The target was the transcriptional repressor TraM from Brucella intermedia, possibly just one domain of it: MGREDLESLAVDALVEHRKLAAKAEALFGDLPEEQRNGSSPGGPAYLGYVKAMIAMHAQMTALSSLLGVLGYVPAVPEP

The starting binder was a 124-residue nanobody (VHH): QVQLQQSGGGLVQAGGSLRLSCAASGRTLYDYSFGWFRQAPGKEREFVGGIDFLGVFTTYADSVRGRFTISRDDAKATVYLQMNSLKPEDTAVYYCATRRNSRSLEDLADADIWGQGTQVTVSS

The site on TraM spanned a helical stretch from Leu14 to Glu25, another from Met53 to Gly68, and a loop from Gly71 to Val76. It was largely hydrophobic, with polar residues such as His17, Arg18 and Glu25 along one stretch. Numbering is sequential along each chain, without an antibody numbering scheme.

All structures and binding effects here were computed by a model, and none was measured. Each candidate was built on and compared with the baseline, the best design up to that point.

## Candidate 1: F53D

The binder's Phe53, in CDR2, rested against TraM's Leu14, His17 and Leu63. F53D put predicted binding below the baseline. The model could not place the variant with confidence, so its contacts were unknown. A carboxylate is costly to bury beside leucines, which likely explained the drop.

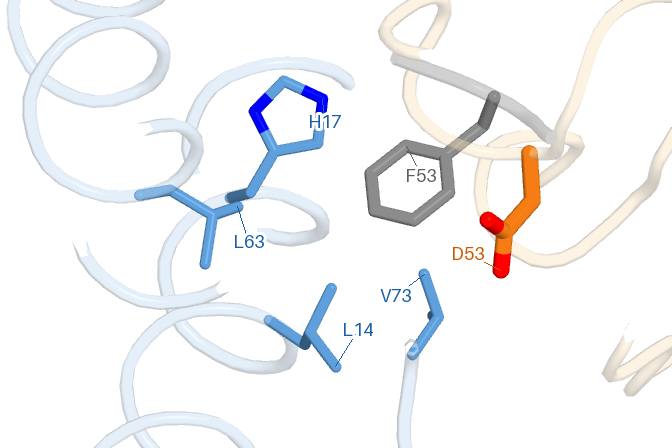
F53D near TraM's Leu14, His17, Leu63 and Val73, with the old side chain gray, the new one orange and target residues blue. Each close-up shows one of several predicted models, with close polar atoms joined by dashes; the text counts only contacts that most of the models share.

## Candidate 2: R27I+F53Y

This paired a different replacement for Phe53 with a mutation of the binder's Arg27, a CDR1 residue salt-bridged to TraM's Glu25. Per the model, R27I+F53Y probably impaired recognition of the target. No reliable pose emerged. Isoleucine cannot form the salt bridge, and tyrosine brings a hydroxyl to a greasy patch, so either could have been responsible.

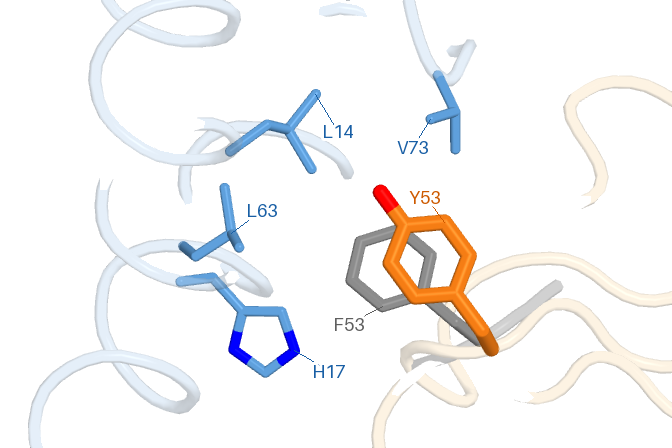
F53Y beside TraM's Leu14, His17, Leu63 and Val73.

## Candidate 3: Y30L

The binder's Tyr30, in CDR1, lay against TraM's Met53, Met56, His57 and Met60, while its backbone hydrogen-bonded to His17. In silico, the Y30L variant's affinity declined relative to the baseline. Its placement was uncertain. Methionines pack well around aromatic rings, and leucine may have been too short to fill the same space.

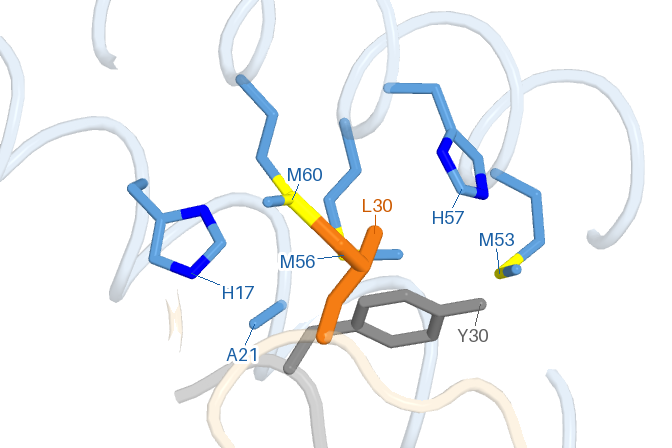
Y30L among TraM's His17, Ala21, Met53, Met56, His57 and Met60.

## Candidate 4: G26L

The binder's Gly26, in CDR1, only grazed TraM's Phe28. For the G26L variant, predicted binding deteriorated, again without a trustworthy pose. So slight a contact explained little. Glycine allows backbone angles that leucine disfavors, so the mutation may have disturbed the loop.

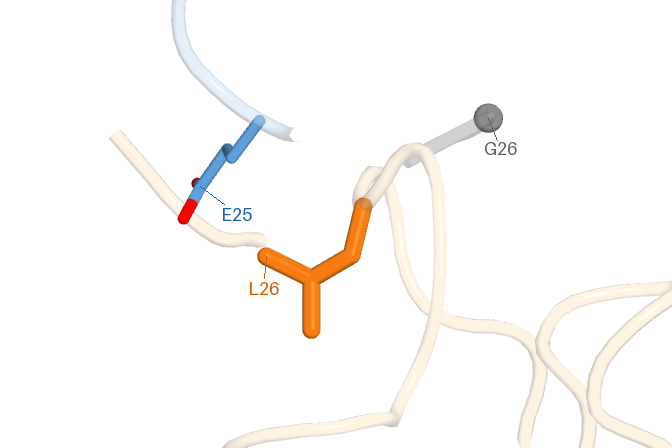
G26L near TraM's Glu25, with the variant laid onto the earlier design's pose.

## Candidate 5: D31T+N101E

The binder's Asp31, in CDR1, brushed TraM's His17, Arg18 and Ala21, and Asn101, in CDR3, was in marginal contact with TraM's Glu78. Predicted binding with D31T+N101E improved, and this became the baseline.

Thr31 stayed peripheral, while Glu101 packed against TraM's Arg18 and formed a salt bridge with it. That charge pair was a plausible cause, though this candidate alone could not separate the mutations.

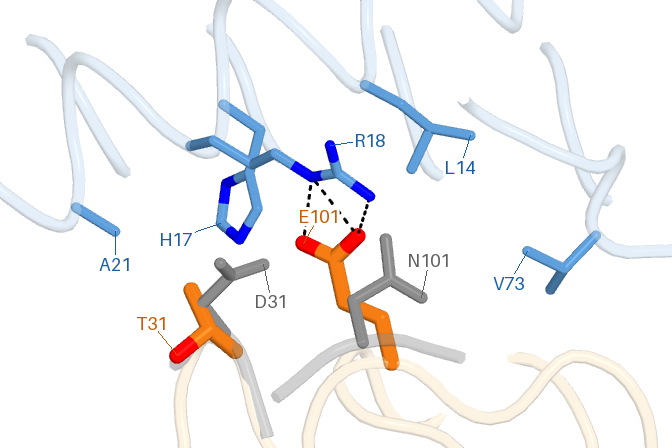
D31T+N101E with TraM's Leu14, His17, Arg18, Ala21 and Val73.

## Candidate 6: Y30L

Y30L was tried on the new baseline, where Tyr30 still held TraM's His17 and the methionine patch. The computed result was a large impairment of binding. The pose was once more unresolved, suggesting that the changes elsewhere could not make up for the missing ring.

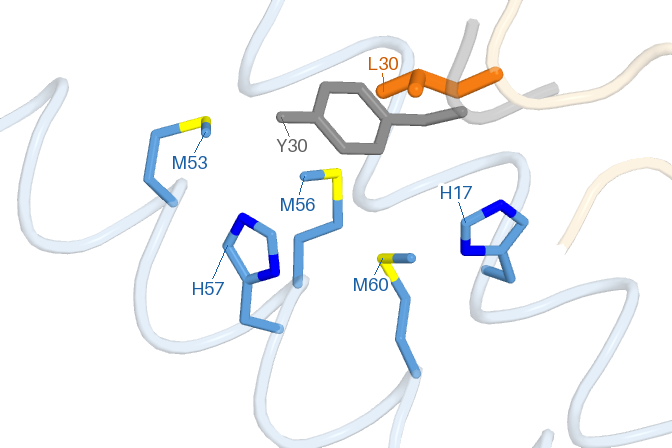
Y30L with TraM's His17, Met53, Met56, His57 and Met60.

## Candidate 7: F53L

The binder's Phe53 now touched TraM's Leu14, His17 and Val73. F53L raised predicted binding above the baseline and was carried forward.

Leu53 packed only on Leu14. Elsewhere, the binder's Asp52 reached Val73, and Arg27 regained its salt bridge to Glu25 while leaving TraM's Phe28. Glu101 lost its packing on Arg18 but kept the charge pair. Unlike aspartate, leucine preserved the hydrophobic character, and its smaller size may have let the binder settle better.

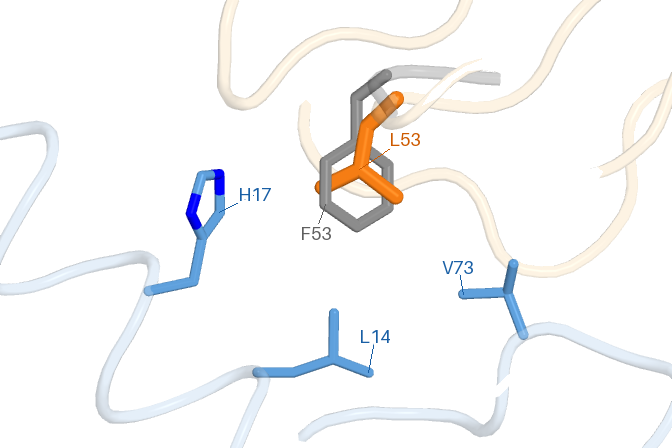
F53L beside TraM's Leu14, His17 and Val73.

## Candidate 8: R103D

The binder's Arg103, in CDR3, leaned on TraM's Ala75. Per the model, R103D probably left recognition of the target intact, and the baseline stayed. Asp103 merely skimmed Val73, Pro74 and Ala75. Neither residue had a charged partner in these poses, which may be why reversing the charge mattered so little.

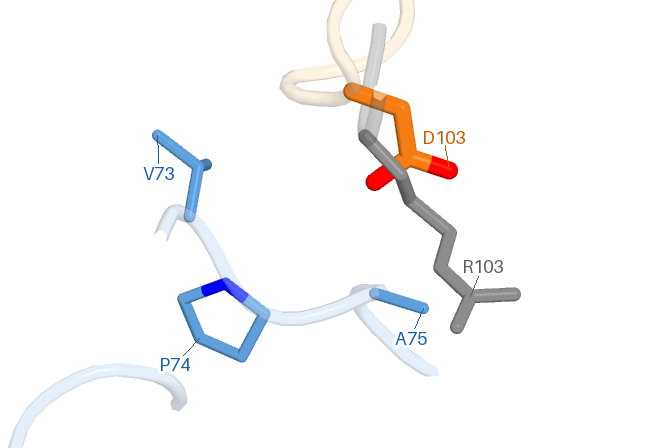
R103D next to TraM's Val73, Pro74 and Ala75.

## Candidate 9: E101N

This reverted the binder's Glu101, salt-bridged to TraM's Arg18, while keeping Thr31. In silico, the E101N variant's affinity fell below that of the baseline.

Asn101 returned to a faint contact with TraM's Glu78, and the bridge from the binder's Arg27 to Glu25 also disappeared. This isolated Glu101 as useful, presumably because a neutral amide could not offset Arg18's charge.

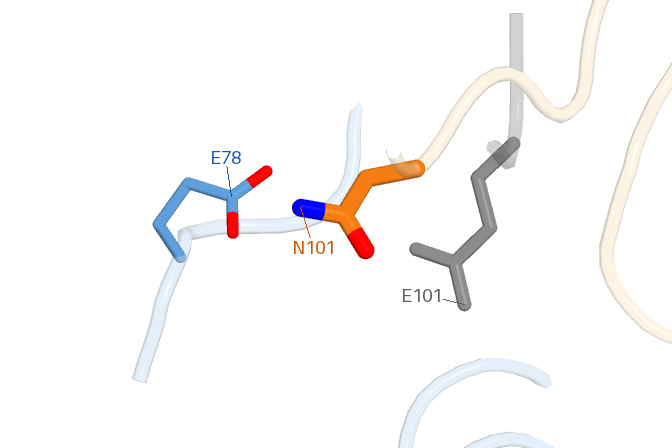
E101N near TraM's Glu78, with the old binder laid onto the new pose.

## Candidate 10: L29I+R103D+S104R

The binder's Leu29 (CDR1) and Ser104 (CDR3) had no consistent contact with TraM, and Arg103 rested on its Ala75. For the L29I+R103D+S104R variant, modelled binding improved, so all three mutations entered the baseline.

Ile29 remained off the interface, Asp103 formed a salt bridge with TraM's Arg18, and Arg104 packed on Val73 and Ala75. The binder also gained a hydrogen bond from Thr28's backbone to Glu25 and packing between Leu54 and Ser64. Since R103D alone had been neutral, the gain probably needed at least one of the others. Moving the arginine along may have preserved loop contact while letting position 103 face Arg18.

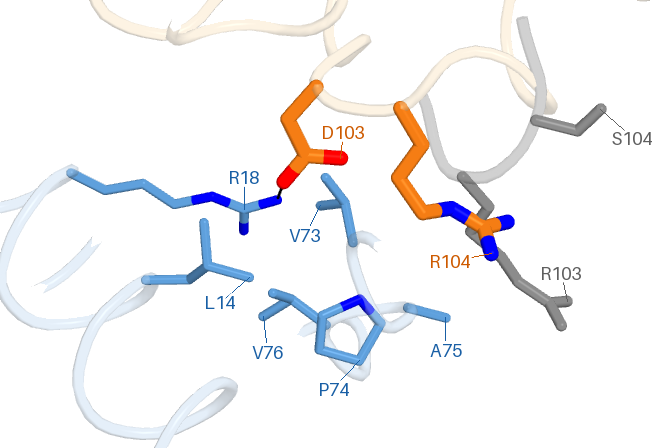
R103D and S104R with TraM's Leu14, Arg18 and Val73 to Val76, the old binder laid onto the new pose.

## Candidate 11: Y30I

The binder's Tyr30 was still seated on TraM's Met53, Met56, His57 and Met60. Predicted binding with Y30I worsened sharply.

Ile30 touched only Ala21 and Met56, and the backbone hydrogen bond to His17 was gone. The binder's Thr28 lost its bond to Glu25 and packed on TraM's Phe28. As with leucine, an aliphatic side chain seemed unable to cover the patch.

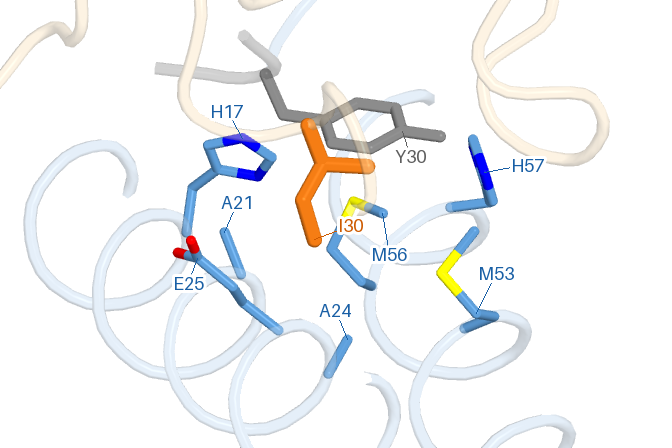
Y30I amid TraM's His17, Ala21, Ala24, Glu25, Met53, Met56 and His57.

## Candidate 12: L108F

The binder's Leu108, in CDR3, made no lasting contact with TraM. Changing it by L108F brought a computed enhancement of binding, and the variant became the baseline.

Phe108 had no steady target contact either, but the rest of the loop shifted its contacts. Glu101 packed on and salt-bridged TraM's Arg18, while Asp103 traded that partner for a hydrogen bond to Val73's backbone. Arg104 let go of Val73 and Ala75. The effect was presumably indirect, perhaps through the shape of CDR3, and the contacts did not fully explain it.

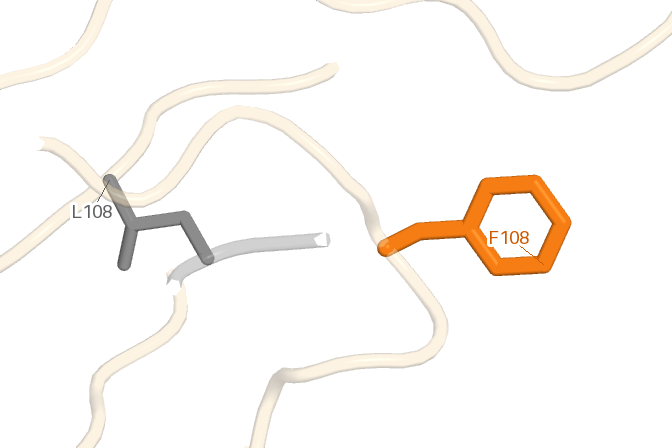
L108F, with the old binder laid onto the new pose and no target residue close enough to draw.

## Candidate 13: Y30F

This removed only the hydroxyl from the binder's Tyr30, on TraM's methionine patch. Y30F lowered predicted binding against the baseline.

Phe30 kept the same packing partners and the backbone bond to His17. The binder's Arg27 lost its salt bridge, instead contacting Glu25 through a backbone hydrogen bond and packing, and touching TraM's Phe28. The hydroxyl apparently mattered, although the contacts at position 30 did not show why.

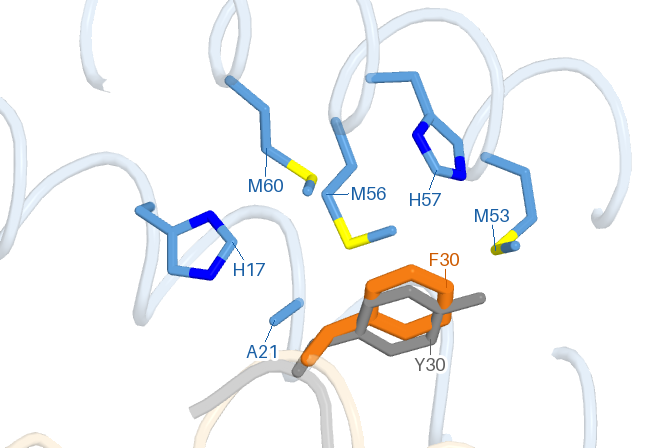
Y30F against TraM's His17, Ala21, Met53, Met56, His57 and Met60.

## Candidate 14: F57I+D103R

The binder's Phe57, in CDR2, covered TraM's Leu67, Gly71, Tyr72 and Val73, and Asp103 hydrogen-bonded to Val73's backbone. Per the model, F57I+D103R probably impaired recognition severely.

Ile57 reached only Gly71 and Tyr72, Arg103 found no stable partner, and Glu101 stopped packing on Arg18. Both mutations loosened the hold around Val73, so the blame could not be divided.

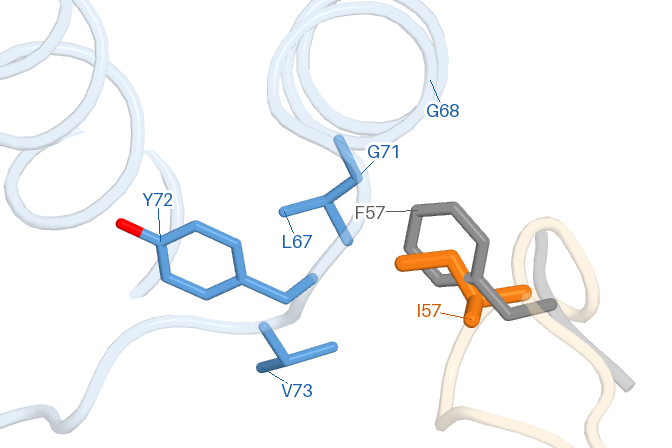
F57I with TraM's Leu67, Gly68, Gly71, Tyr72 and Val73.

## Candidate 15: R27Y+F57Y

Tyrosines replaced the binder's Arg27, paired with TraM's Glu25, and Phe57, packed between Leu67 and Val73. In silico, the R27Y+F57Y variant's affinity dropped far below the baseline.

Yet both made many contacts. Tyr27 packed on TraM's Ala24, Glu25, Phe28 and Met53 and hydrogen-bonded to Tyr49. Tyr57 kept the old packing and added hydrogen bonds to the backbone of Leu67, Gly71 and Tyr72. The salt bridge was gone, as was the contact of the binder's Leu53 with Val73. Those losses or the cost of burying a hydroxyl may have contributed, but the contacts did not account for so large a fall.

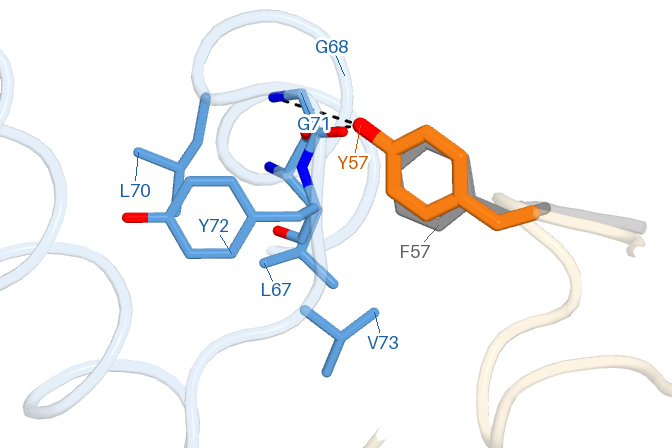
F57Y with TraM's Leu67, Gly68 and Leu70 to Val73.

## Candidate 16: R27P+Y30D

Both mutations fell in CDR1, where the binder's Arg27 paired with TraM's Glu25 and Tyr30 sat among the methionines. For the R27P+Y30D variant, predicted binding deteriorated greatly, and no dependable pose was found. Proline removes the charge and restricts the backbone, while aspartate puts a charge where a ring had packed. Either could have done the damage.

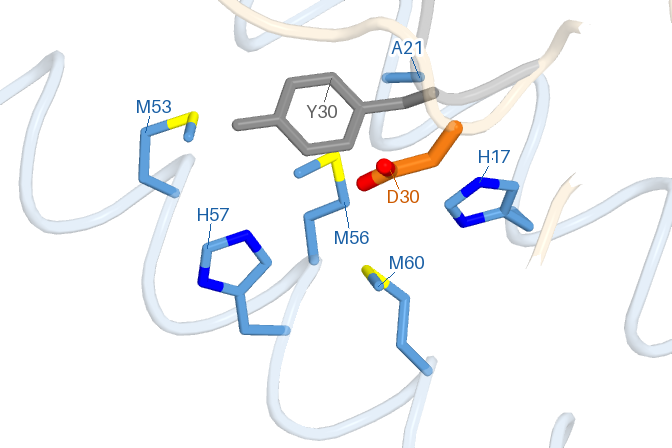
Y30D near TraM's His17, Ala21, Met53, Met56, His57 and Met60.

## Candidate 17: V56Q+D103Y

The binder's Val56, in CDR2, packed on TraM's Ser64 and Leu67, and Asp103 held the backbone of Val73. Modelled binding with V56Q+D103Y worsened.

Gln56 hydrogen-bonded to Ser64's side chain and backbone but left Leu67. Tyr103 hydrogen-bonded to Arg18 and packed on Val76, the binder's Arg104 settled along Val73 to Ala75, and Glu101 lost its packing on Arg18. The new polar contacts may not have repaid what was lost, though neither mutation was tested alone.

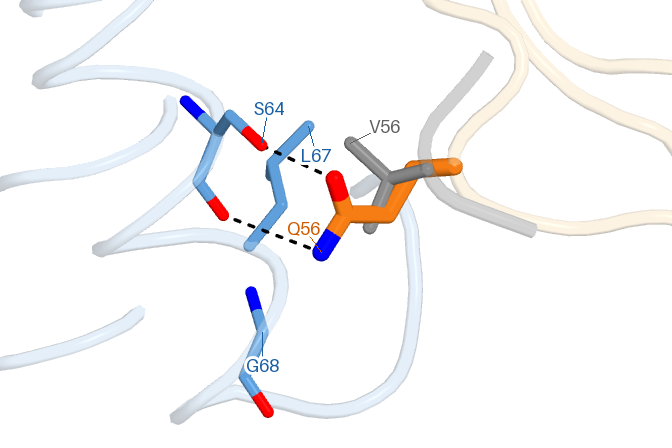
V56Q beside TraM's Ser64, Leu67 and Gly68.

## The best design and what the predictions favored

Candidate 12 was the best overall, carrying L29I+D31T+F53L+N101E+R103D+S104R+L108F. Its predicted binding was far better than the start's, and its interface was modelled with confidence.

Final sequence: QVQLQQSGGGLVQAGGSLRLSCAASGRTIYTYSFGWFRQAPGKEREFVGGIDLLGVFTTYADSVRGRFTISRDDAKATVYLQMNSLKPEDTAVYYCATRRESDRLEDFADADIWGQGTQVTVSS

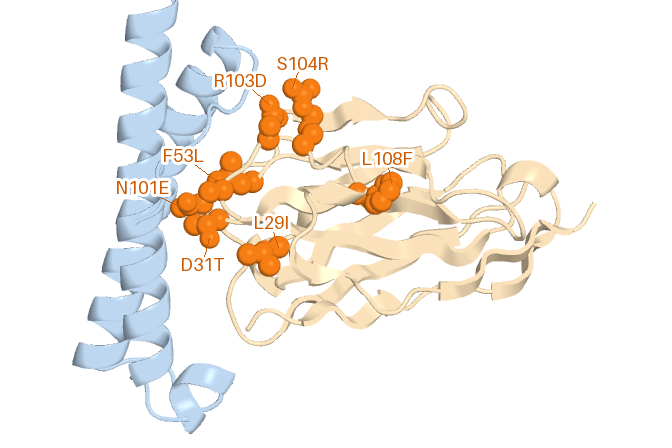
The final complex, with TraM pale blue, the binder pale orange and side chains that differ from the start as orange spheres.

The predictions favored a hydrophobic core with charge pairs at its edges. The clearest preference was for tyrosine at binder position 30, against TraM's Met53, Met56, His57 and Met60. Even phenylalanine fell short there. In CDR2, leucine suited position 53 beside Leu14 and Val73 better than phenylalanine, which in turn beat aspartate. The binder's Leu54, Val56 and Phe57 covered the surface from Met60 to Val73, although none was tested alone.

At the edges, the model favored glutamate at binder position 101 opposite TraM's Arg18, which also had the binder's like-charged Arg100 nearby. Every candidate that replaced Arg27, the partner of Glu25, fared worse, though always with a second mutation. Asp103 held Val73's backbone but belonged to a gain only in combination, and Phe108 seemed to help from outside the interface.

The predictions argued against putting acids on the hydrophobic patches, shrinking Tyr30 or replacing Gly26 with leucine. They also warned against judging a mutation by its added contacts, since variants with new hydrogen bonds could still be predicted to bind worse.